# Shaping a minibinder against a Kordiimonas phosphohistidine phosphatase

The target is a phosphohistidine phosphatase from Kordiimonas.

Target sequence: MAKLFLLRHAKSDWGMGLPDHDRPLNARGQAAAAQMGQWLAKDDTCPKLVICSTAQRTRETLAILTEAGGLSFDVLYEPALYGAGTETIRQIIVTDAGQYESVLLIGHNPGFHDMAFRSAKGGDSELIRRLGAKYPTCTLSILEFDAPCLEQADLESGRLLNFVRPKDLT

Starting minibinder sequence: MSVIIRPEDGRYPSRFRLPDGEYLELDAPSLLVAFEVASEVQAVLRTDPAALPEALERIREWVRARAV

Structure prediction before any mutation:
Amino acid sequence: MAKLFLLRHAKSDWGMGLPDHDRPLNARGQAAAAQMGQWLAKDDTCPKLVICSTAQRTRETLAILTEAGGLSFDVLYEPALYGAGTETIRQIIVTDAGQYESVLLIGHNPGFHDMAFRSAKGGDSELIRRLGAKYPTCTLSILEFDAPCLEQADLESGRLLNFVRPKDLT
Amino acid sequence: MSVIIRPEDGRYPSRFRLPDGEYLELDAPSLLVAFEVASEVQAVLRTDPAALPEALERIREWVRARAV
Repeated sequence: MAKLFLLRHAKSDWGMGLPDHDRPLNARGQAAAAQMGQWLAKDDTCPKLVICSTAQRTRETLAILTEAGGLSFDVLYEPALYGAGTETIRQIIVTDAGQYESVLLIGHNPGFHDMAFRSAKGGDSELIRRLGAKYPTCTLSILEFDAPCLEQADLESGRLLNFVRPKDLT
Repeated sequence: MSVIIRPEDGRYPSRFRLPDGEYLELDAPSLLVAFEVASEVQAVLRTDPAALPEALERIREWVRARAV
């Protein structure tokens, strides 16, 4: 069954005088990204395709989690994912997911929060409640669909398998 | 731009899809270096696509200097 992993970038600095696209992670964000990488390495659960926004904070999140987890995957560096809303996220998945059974997207709110919430039509009620309340930085949703790949999936009929926040990793 | 990276023993073999269906292939020393290459290629394509062959030569030299 196809799986969608939605990771909001880790915590970044504000007020540094940099354009939004160029803001880097702060120290807490770096630590959270490393912990998420280690978590993804367990049970060989990490997807084989990653689609990453071009923002500095998403790139740093991916680089840190990859190194910390010793992960291996194909990466698509996708400008359209920067600040994408749900329709754009859906189009990226349909266009770029290919034949991969599972895909990790690294991006931004509110689009990632909105996408995850619209997709989570089933699953553990406590996880769905947490998802609905907020989507912190470095938070991962795992959604499962009754299809062999995401290109064929009804992305509004998913099951929330997990919702992992940075505080859930400590 | 699509980048295919397969980490192997501390190396990051990378393939960058170019507009003509060709690939730039290089062995990046880190994922961040691979992303810097992708950003530079994208910038050249946006501002002066005709300069891409010369830019690729400089990019290869830049990466080589970092692959100690």

All structures and binding effects here are computed predictions, so experiments might show something different.

## The binder's first strand and first helix

Round 1 makes the substitutions I5V and Q42K. Binder I5, on the first strand, rests against target V75, while Q42, on the first helix, only grazes target Y77 and P79. With both changed, the binder is predicted to grip far more loosely than the starting design. No reliable pose emerges. Shortening I5 may weaken a hydrophobic contact, though the lysine could also be responsible.

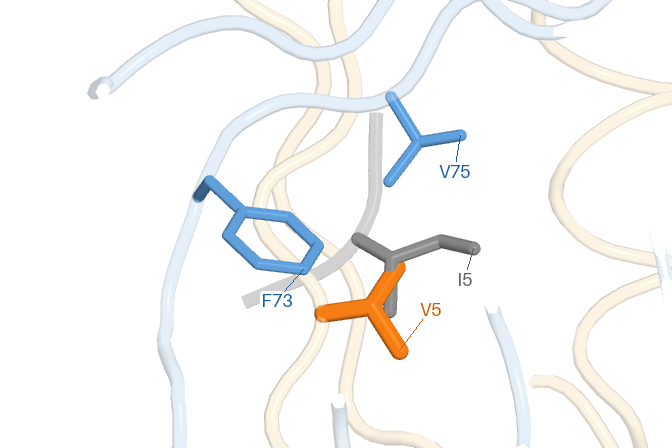
Binder I5V near target F73 and V75, with the old side chain gray, the new one orange and target residues blue. Throughout, dashed lines are the polar contacts of just the one model drawn; some don't hold up in repeat predictions, and the text doesn't count them.

Round 2 combines V3I, I4T and L32Y. On the strand, V3 lies against target Y77 and I4 against target D74; on the helix, L32 meets target A63. These substitutions greatly weaken modelled binding, and the binder cannot be placed with confidence. A tyrosine may be too bulky opposite the target helix, but its effect is not isolated.

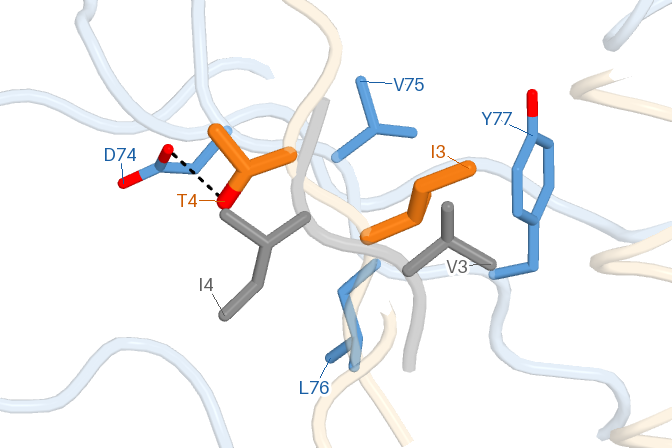
Binder V3I and I4T beside target D74, V75, L76 and Y77.

Round 3 makes S2R and E36D. Binder S2 brushes target L76 and Y77, and binder E36 scarcely reaches target R59. The variant shows a predicted affinity gain and becomes the parent sequence for further substitutions. R2 lies against target D74 and L76, with a salt bridge to the former and a hydrogen bond to target Y100, while D36 forms a salt bridge with target R59. These charge pairs plausibly outweigh the loss of I5's packing against target V75 and R6's salt bridge to target D74.

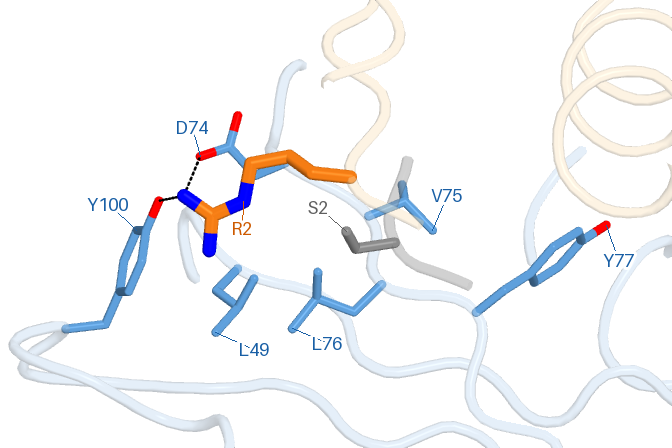
Binder S2R with target D74, L76, Y77 and Y100.

Round 4 introduces V3W, R6K and A38V. In the parent sequence, V3 shares a backbone hydrogen bond with target V75, R6 hydrogen-bonds to target S72, and A38 sits against target Y77. When these are tried, predicted binding drops, leaving no dependable pose. Enlarging two side chains near target Y77 may crowd its ring.

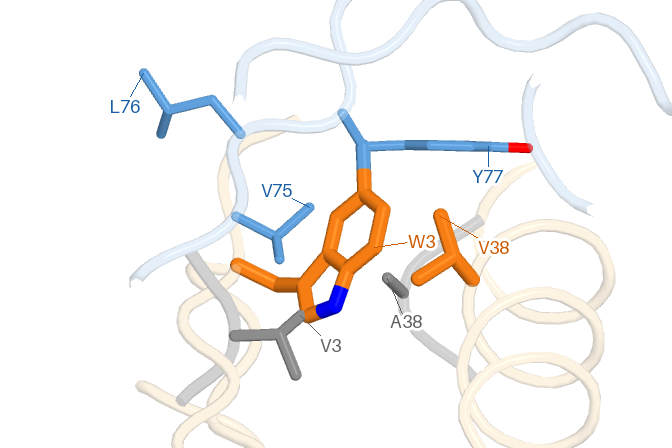
Binder V3W and A38V around target V75, L76 and Y77.

Round 5 pairs L32V with D36I. Binder L32 now touches target R59, E60 and A63, and binder D36 holds the salt bridge to that arginine. Once both are replaced, the modelled interaction is severely undermined, with no convincing complex. Isoleucine cannot pair with a positive charge and valine has less reach than leucine, so the helix probably loses two neighbouring holds.

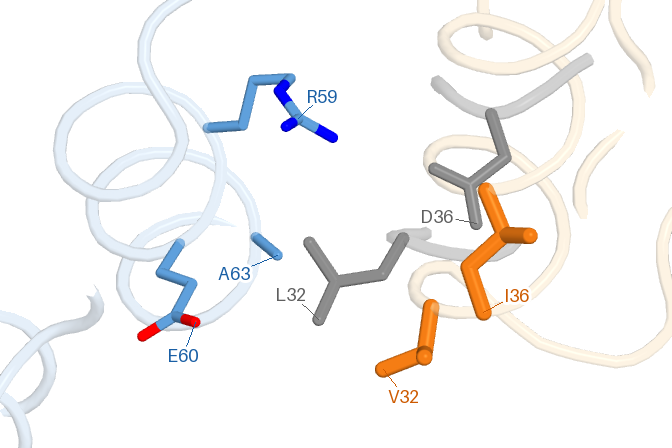
Binder L32V and D36I opposite target R59, E60 and A63.

## The binder's amino terminus

Round 6 makes M1Q, R2S and E8K. Binder M1 has a backbone hydrogen bond to target Y77, binder R2 engages target D74, L76 and Y100, and binder E8 has no steady contact. Predicted affinity after these substitutions is improved, and all three are carried forward.

The pose shifts. Q1 only skims target Y77 and P79, the restored S2 lies against target L76 and E78, and K8 still has no steady partner. V3 moves its backbone hydrogen bond from target V75 to Y77, binder I5 takes over the bond to target V75, and I4 meets target L76, while F35 leaves target L62. This new strand register may be worth more than the arginine's contacts, though no single substitution can be credited.

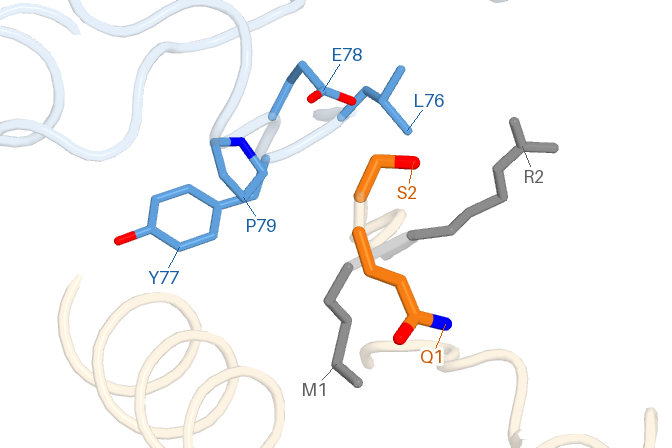
Binder R2S and M1Q near target L76, Y77, E78 and P79, with the old binder laid onto the new pose.

Round 7 tries Q1M and S2G, replacing the glutamine that skims target Y77 and P79 and the serine against target L76 and E78. The binder is now expected to hold more loosely than the parent sequence. M1 finds no steady contact and G2 hardly reaches target L76. V3's backbone bond to target Y77 and I4's contact with target L76 disappear, although I5 gains packing against target V75 and P7 reaches target T66 and S72. A flexible glycine may let the strand's end fray.

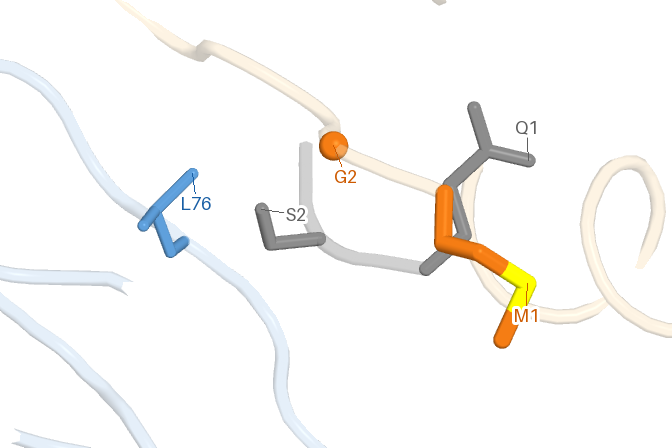
Binder S2G and Q1M near target L76, with the old binder laid onto the new pose.

## The helix face opposite target R59 and Y77

Round 8 combines L32Y and F35L. Binder L32 contacts target R59 and A63, and binder F35 spans target R59, V75 and Y77. The pair sharply weakens predicted binding, and no trustworthy pose remains. Leucine probably cannot cover the surface that the flat phenyl ring does, though L32Y also featured in the loss in round 2.

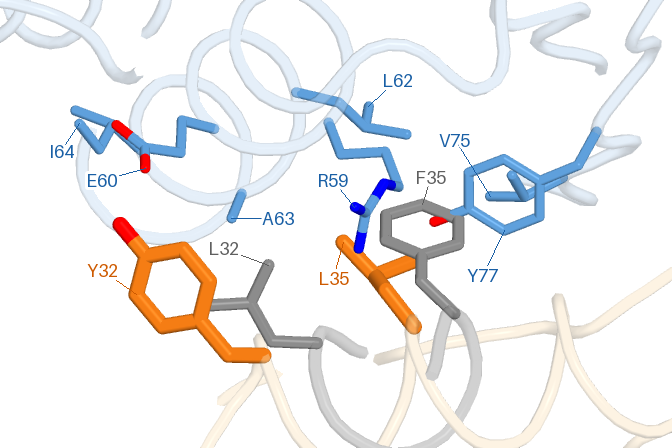
Binder F35L and L32Y facing target R59, A63, V75 and Y77.

Round 9 makes F35A and S39N, changing that same ring and the serine that hydrogen-bonds to target Y77. The variant gives a large predicted affinity loss and no settled placement. Alanine would likely leave a cavity in the middle of the interface, and asparagine may not reproduce the serine's bonding geometry.

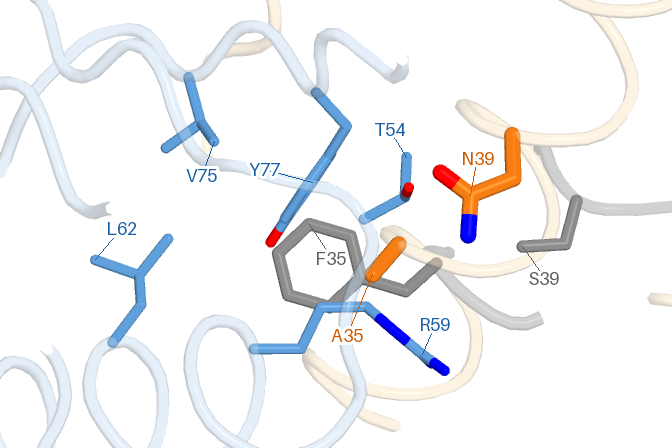
Binder F35A and S39N with target T54, R59, V75 and Y77.

Round 10 brings I4L, D36E and R46A. Binder I4 leans on target L76, binder D36 pairs with target R59, and binder R46 has no lasting contact. With these tried, computed binding rises, and the variant becomes the parent sequence. L4 and E36 keep their predecessors' partners, while Q42 settles against target Y77 and L32 loses target R59. Either acid can therefore make the salt bridge. The gain may reflect subtly better seating, but the contacts do not reveal which substitution supplies it.

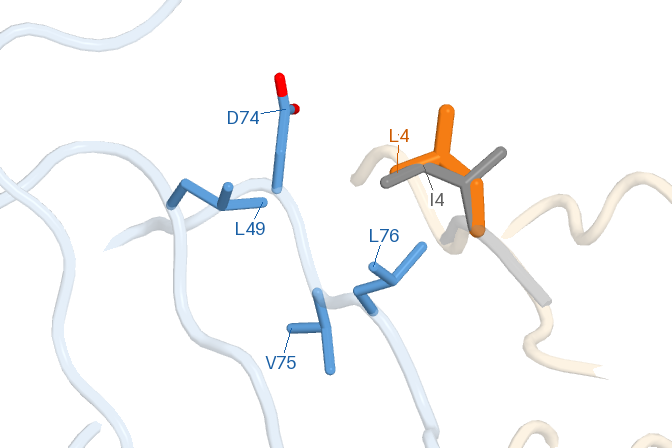
Binder I4L beside target L49, D74, V75 and L76.

## The paired strands and their flanking contacts

Round 11 makes Q1V, V3G and P7E. Binder Q1 lightly touches target Y77 and P79, binder V3 bonds to the backbone of target Y77, and P7 rests on target F73. Once these are made, the predicted interaction is badly undermined. V1 and G3 preserve the old contacts and E7 hydrogen-bonds to target S72, but binder S2, E36 and S39 lose their respective links to target E78, R59 and Y77. Adding glycine and removing proline may loosen the strand enough to unseat the helix too.

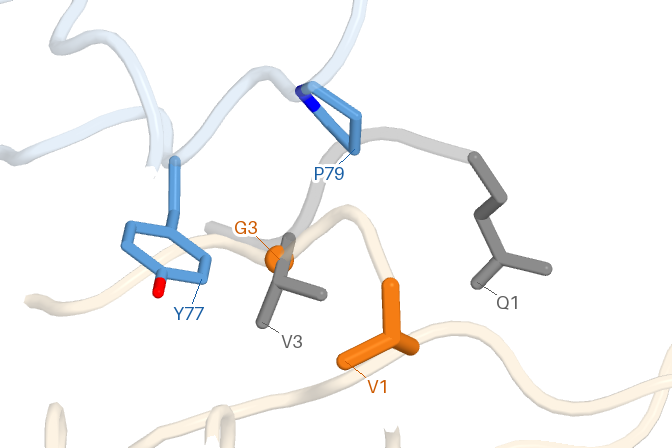
Binder V3G and Q1V near target Y77 and P79.

Round 12 pairs L31Q with E36L. Binder L31 nestles against target L62 and A63, and binder E36 forms the salt bridge with target R59. Modelled affinity afterwards is greatly reduced, without a reliable pose. Both changes look chemically mismatched: a polar amide faces a hydrophobic patch, and a hydrocarbon replaces the arginine's countercharge.

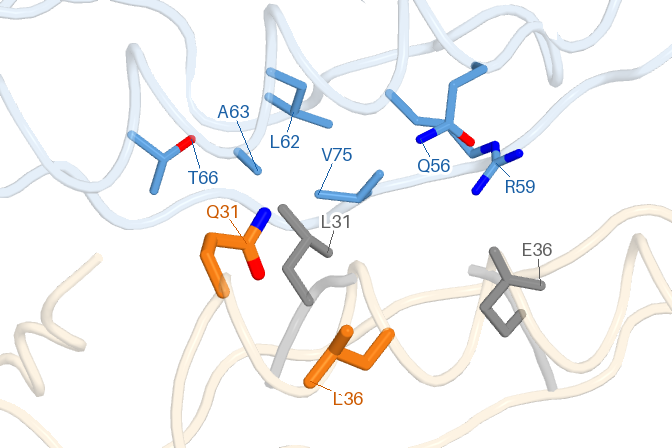
Binder L31Q and E36L opposite target R59, L62, A63 and T66.

Round 13 introduces V3Q, R6N and F35L. In the parent sequence, V3 pairs with the backbone of target Y77, R6 lies against target D74 in a salt bridge, and F35 covers target R59, V75 and Y77. The resulting binder is predicted to grip much more loosely, and its position is uncertain. Losing both a charge pair and the central ring is a plausible cause.

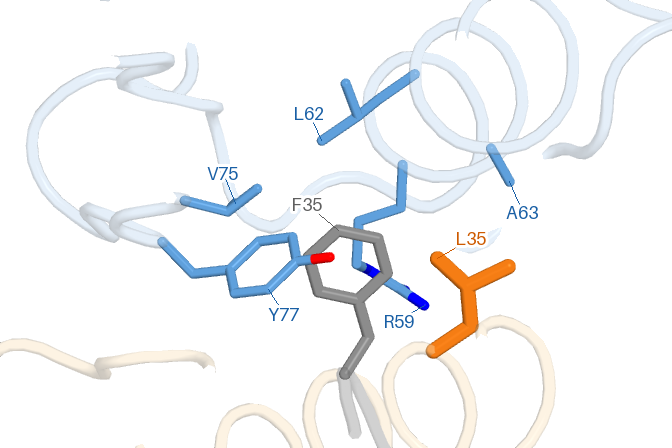
Binder F35L among target R59, L62, A63, V75 and Y77.

Round 14 makes S2D, I5V and P7D. Binder S2 contacts target L76 and E78, binder I5 bonds to the backbone of target V75, and P7 touches target F73. These substitutions strongly weaken computed binding and yield no credible pose. The target strand already carries D74 and E78, so two added carboxylates may be repelled.

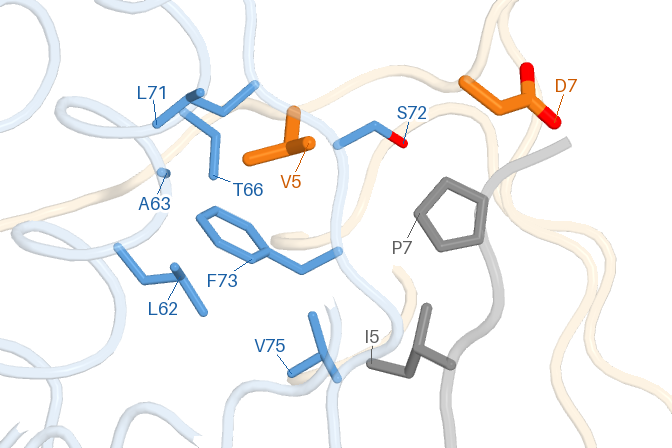
Binder I5V and P7D near target T66, S72, F73 and V75, with the variant laid onto the parent's pose.

Round 15 combines V3F, I5L and Q42W. Binder V3 and I5 make the backbone bonds to target Y77 and V75, and binder Q42 lies over target Y77 and P79. The variant shows a large predicted affinity loss. Yet both backbone bonds survive, F3 and L5 add side-chain packing against the same partners, and W42 keeps its contacts while reaching target T54. The contacts do not explain this result, although strain from the added bulk is conceivable.

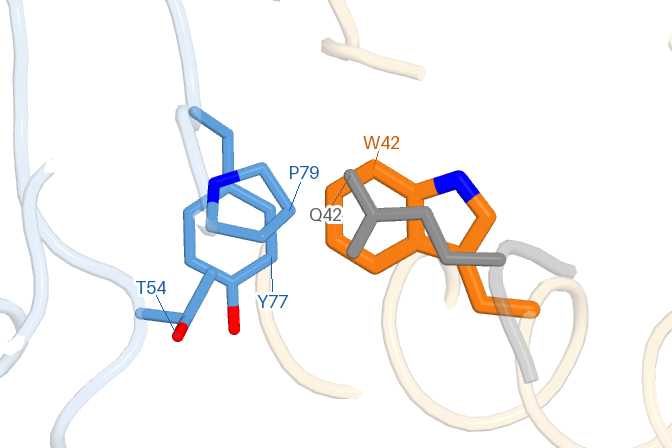
Binder Q42W with target T54, Y77 and P79.

## The start of the helix and the scaffold beyond it

Round 16 tries V3L and F35H, altering the residue bonded to the backbone of target Y77 and the ring over target R59, V75 and Y77. Predicted binding drops steeply, and no pose is well defined. Histidine is aromatic but smaller and more polar than phenylalanine, which suggests that a ring alone is insufficient, though V3L may contribute.

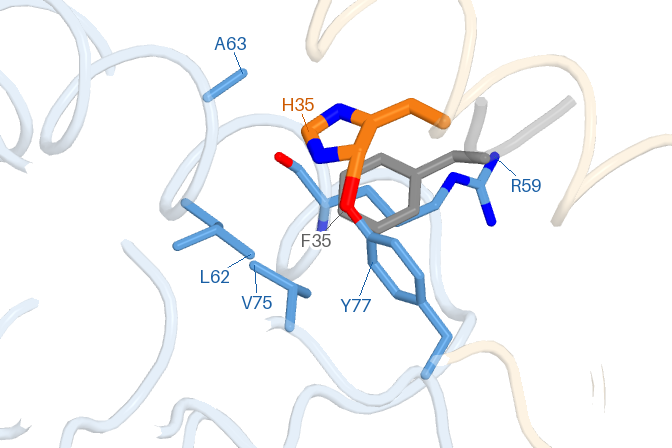
Binder F35H facing target R59, L62, A63, V75 and Y77.

Round 17 makes I5V, L31E and L32I. Binder I5 pairs with the backbone of target V75, binder L31 touches target L62 and A63, and binder L32 shares that alanine. With these in place, the modelled interaction is heavily undermined, and the binder finds no clear placement. Burying a carboxylate against hydrophobic side chains is probably costly, and the β-branched isoleucine may suit the helix less well.

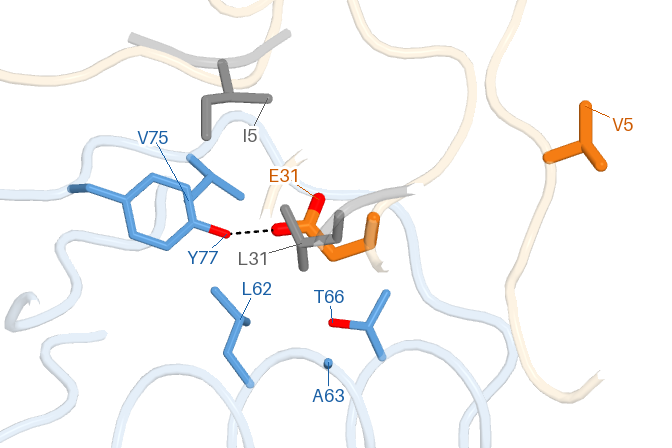
Binder L31E and I5V near target L62, A63, T66 and V75.

Round 18 pairs L31M with E36Q, replacing the leucine against target L62 and A63 and the acid paired with target R59. Expected affinity after the change is reduced. M31 keeps both contacts and adds target T66, and L32 gains target R59 and E60, but Q36 only grazes the arginine and P7 leaves target F73. The extra packing seems not to repay the lost salt bridge.

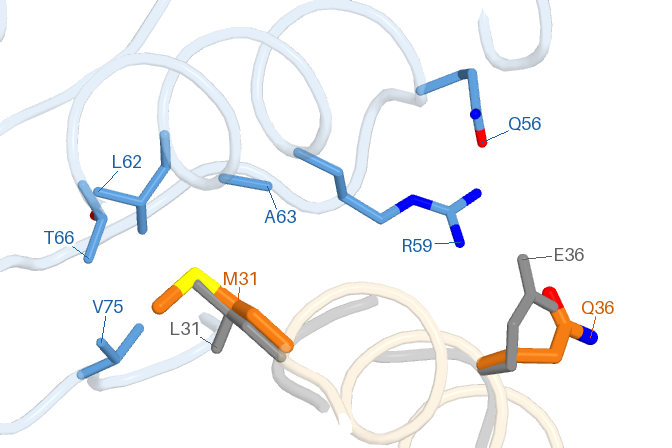
Binder L31M and E36Q opposite target R59, L62, A63 and T66.

Round 19 makes P13T and Y23F, on the binder's second and third strands, where neither residue steadily touches the target. Once they are made, the binder is predicted to grip more tightly than the parent sequence, and both are kept. The new residues have no steady target contacts either, so these offer no explanation. Threonine suits a β-strand better than proline and might steady the fold, but that is conjecture.

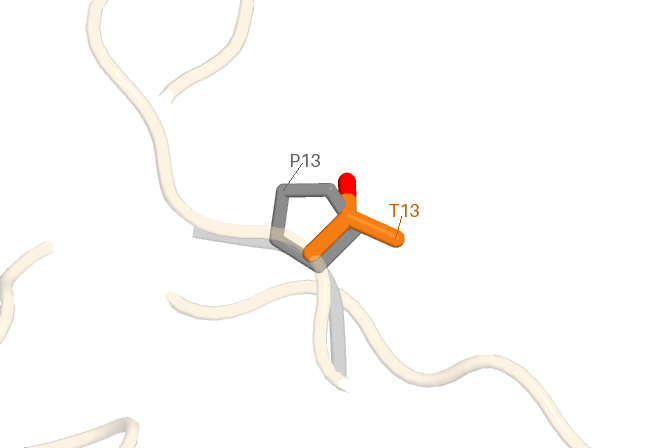
Binder P13T, with no target residue close enough to be drawn.

## The interface as a whole

The round 19 design is the best overall, with predicted binding far stronger than at the start. It carries M1Q, I4L, E8K, P13T, Y23F and R46A, while positions 2 and 36 have returned to their original residues.

Final sequence: QSVLIRPKDGRYTSRFRLPDGEFLELDAPSLLVAFEVASEVQAVLATDPAALPEALERIREWVRARAV

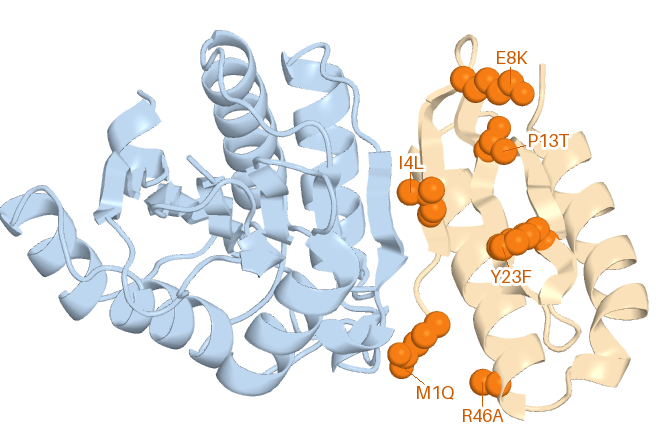
The whole final complex, with the target pale blue, the binder pale orange and side chains that differ from the start as orange spheres.

The predictions favor a binder that lays a strand alongside the target's own, with backbone hydrogen bonds from binder V3 and I5 to target Y77 and V75. Around those bonds, the favored arrangement puts serine at position 2 against target E78, an aliphatic side chain at 4 against target L76, arginine at 6 against target D74, and proline at 7 against target F73.

On the binder's helix, they favor leucines at 31 and 32 over the patch around target A63, phenylalanine at 35 across target R59, V75 and Y77, and an acid at 36 to pair with target R59. Binder A38, S39 and Q42 surround target Y77 with a small hydrophobic group, a hydrogen-bonding hydroxyl and a longer side chain that also reaches target P79.

The predictions disfavor glycine in the strand or just before it, added acids facing the target's acidic strand, polar residues at 31, smaller residues at 35, uncharged residues at 36, and extra bulk around target Y77. Because every round changes several residues, these preferences are inferences from combinations. Together they suggest preserving the central helix contacts and seeking predicted gains in strand register and the supporting scaffold, since more contacts alone do not ensure a better design.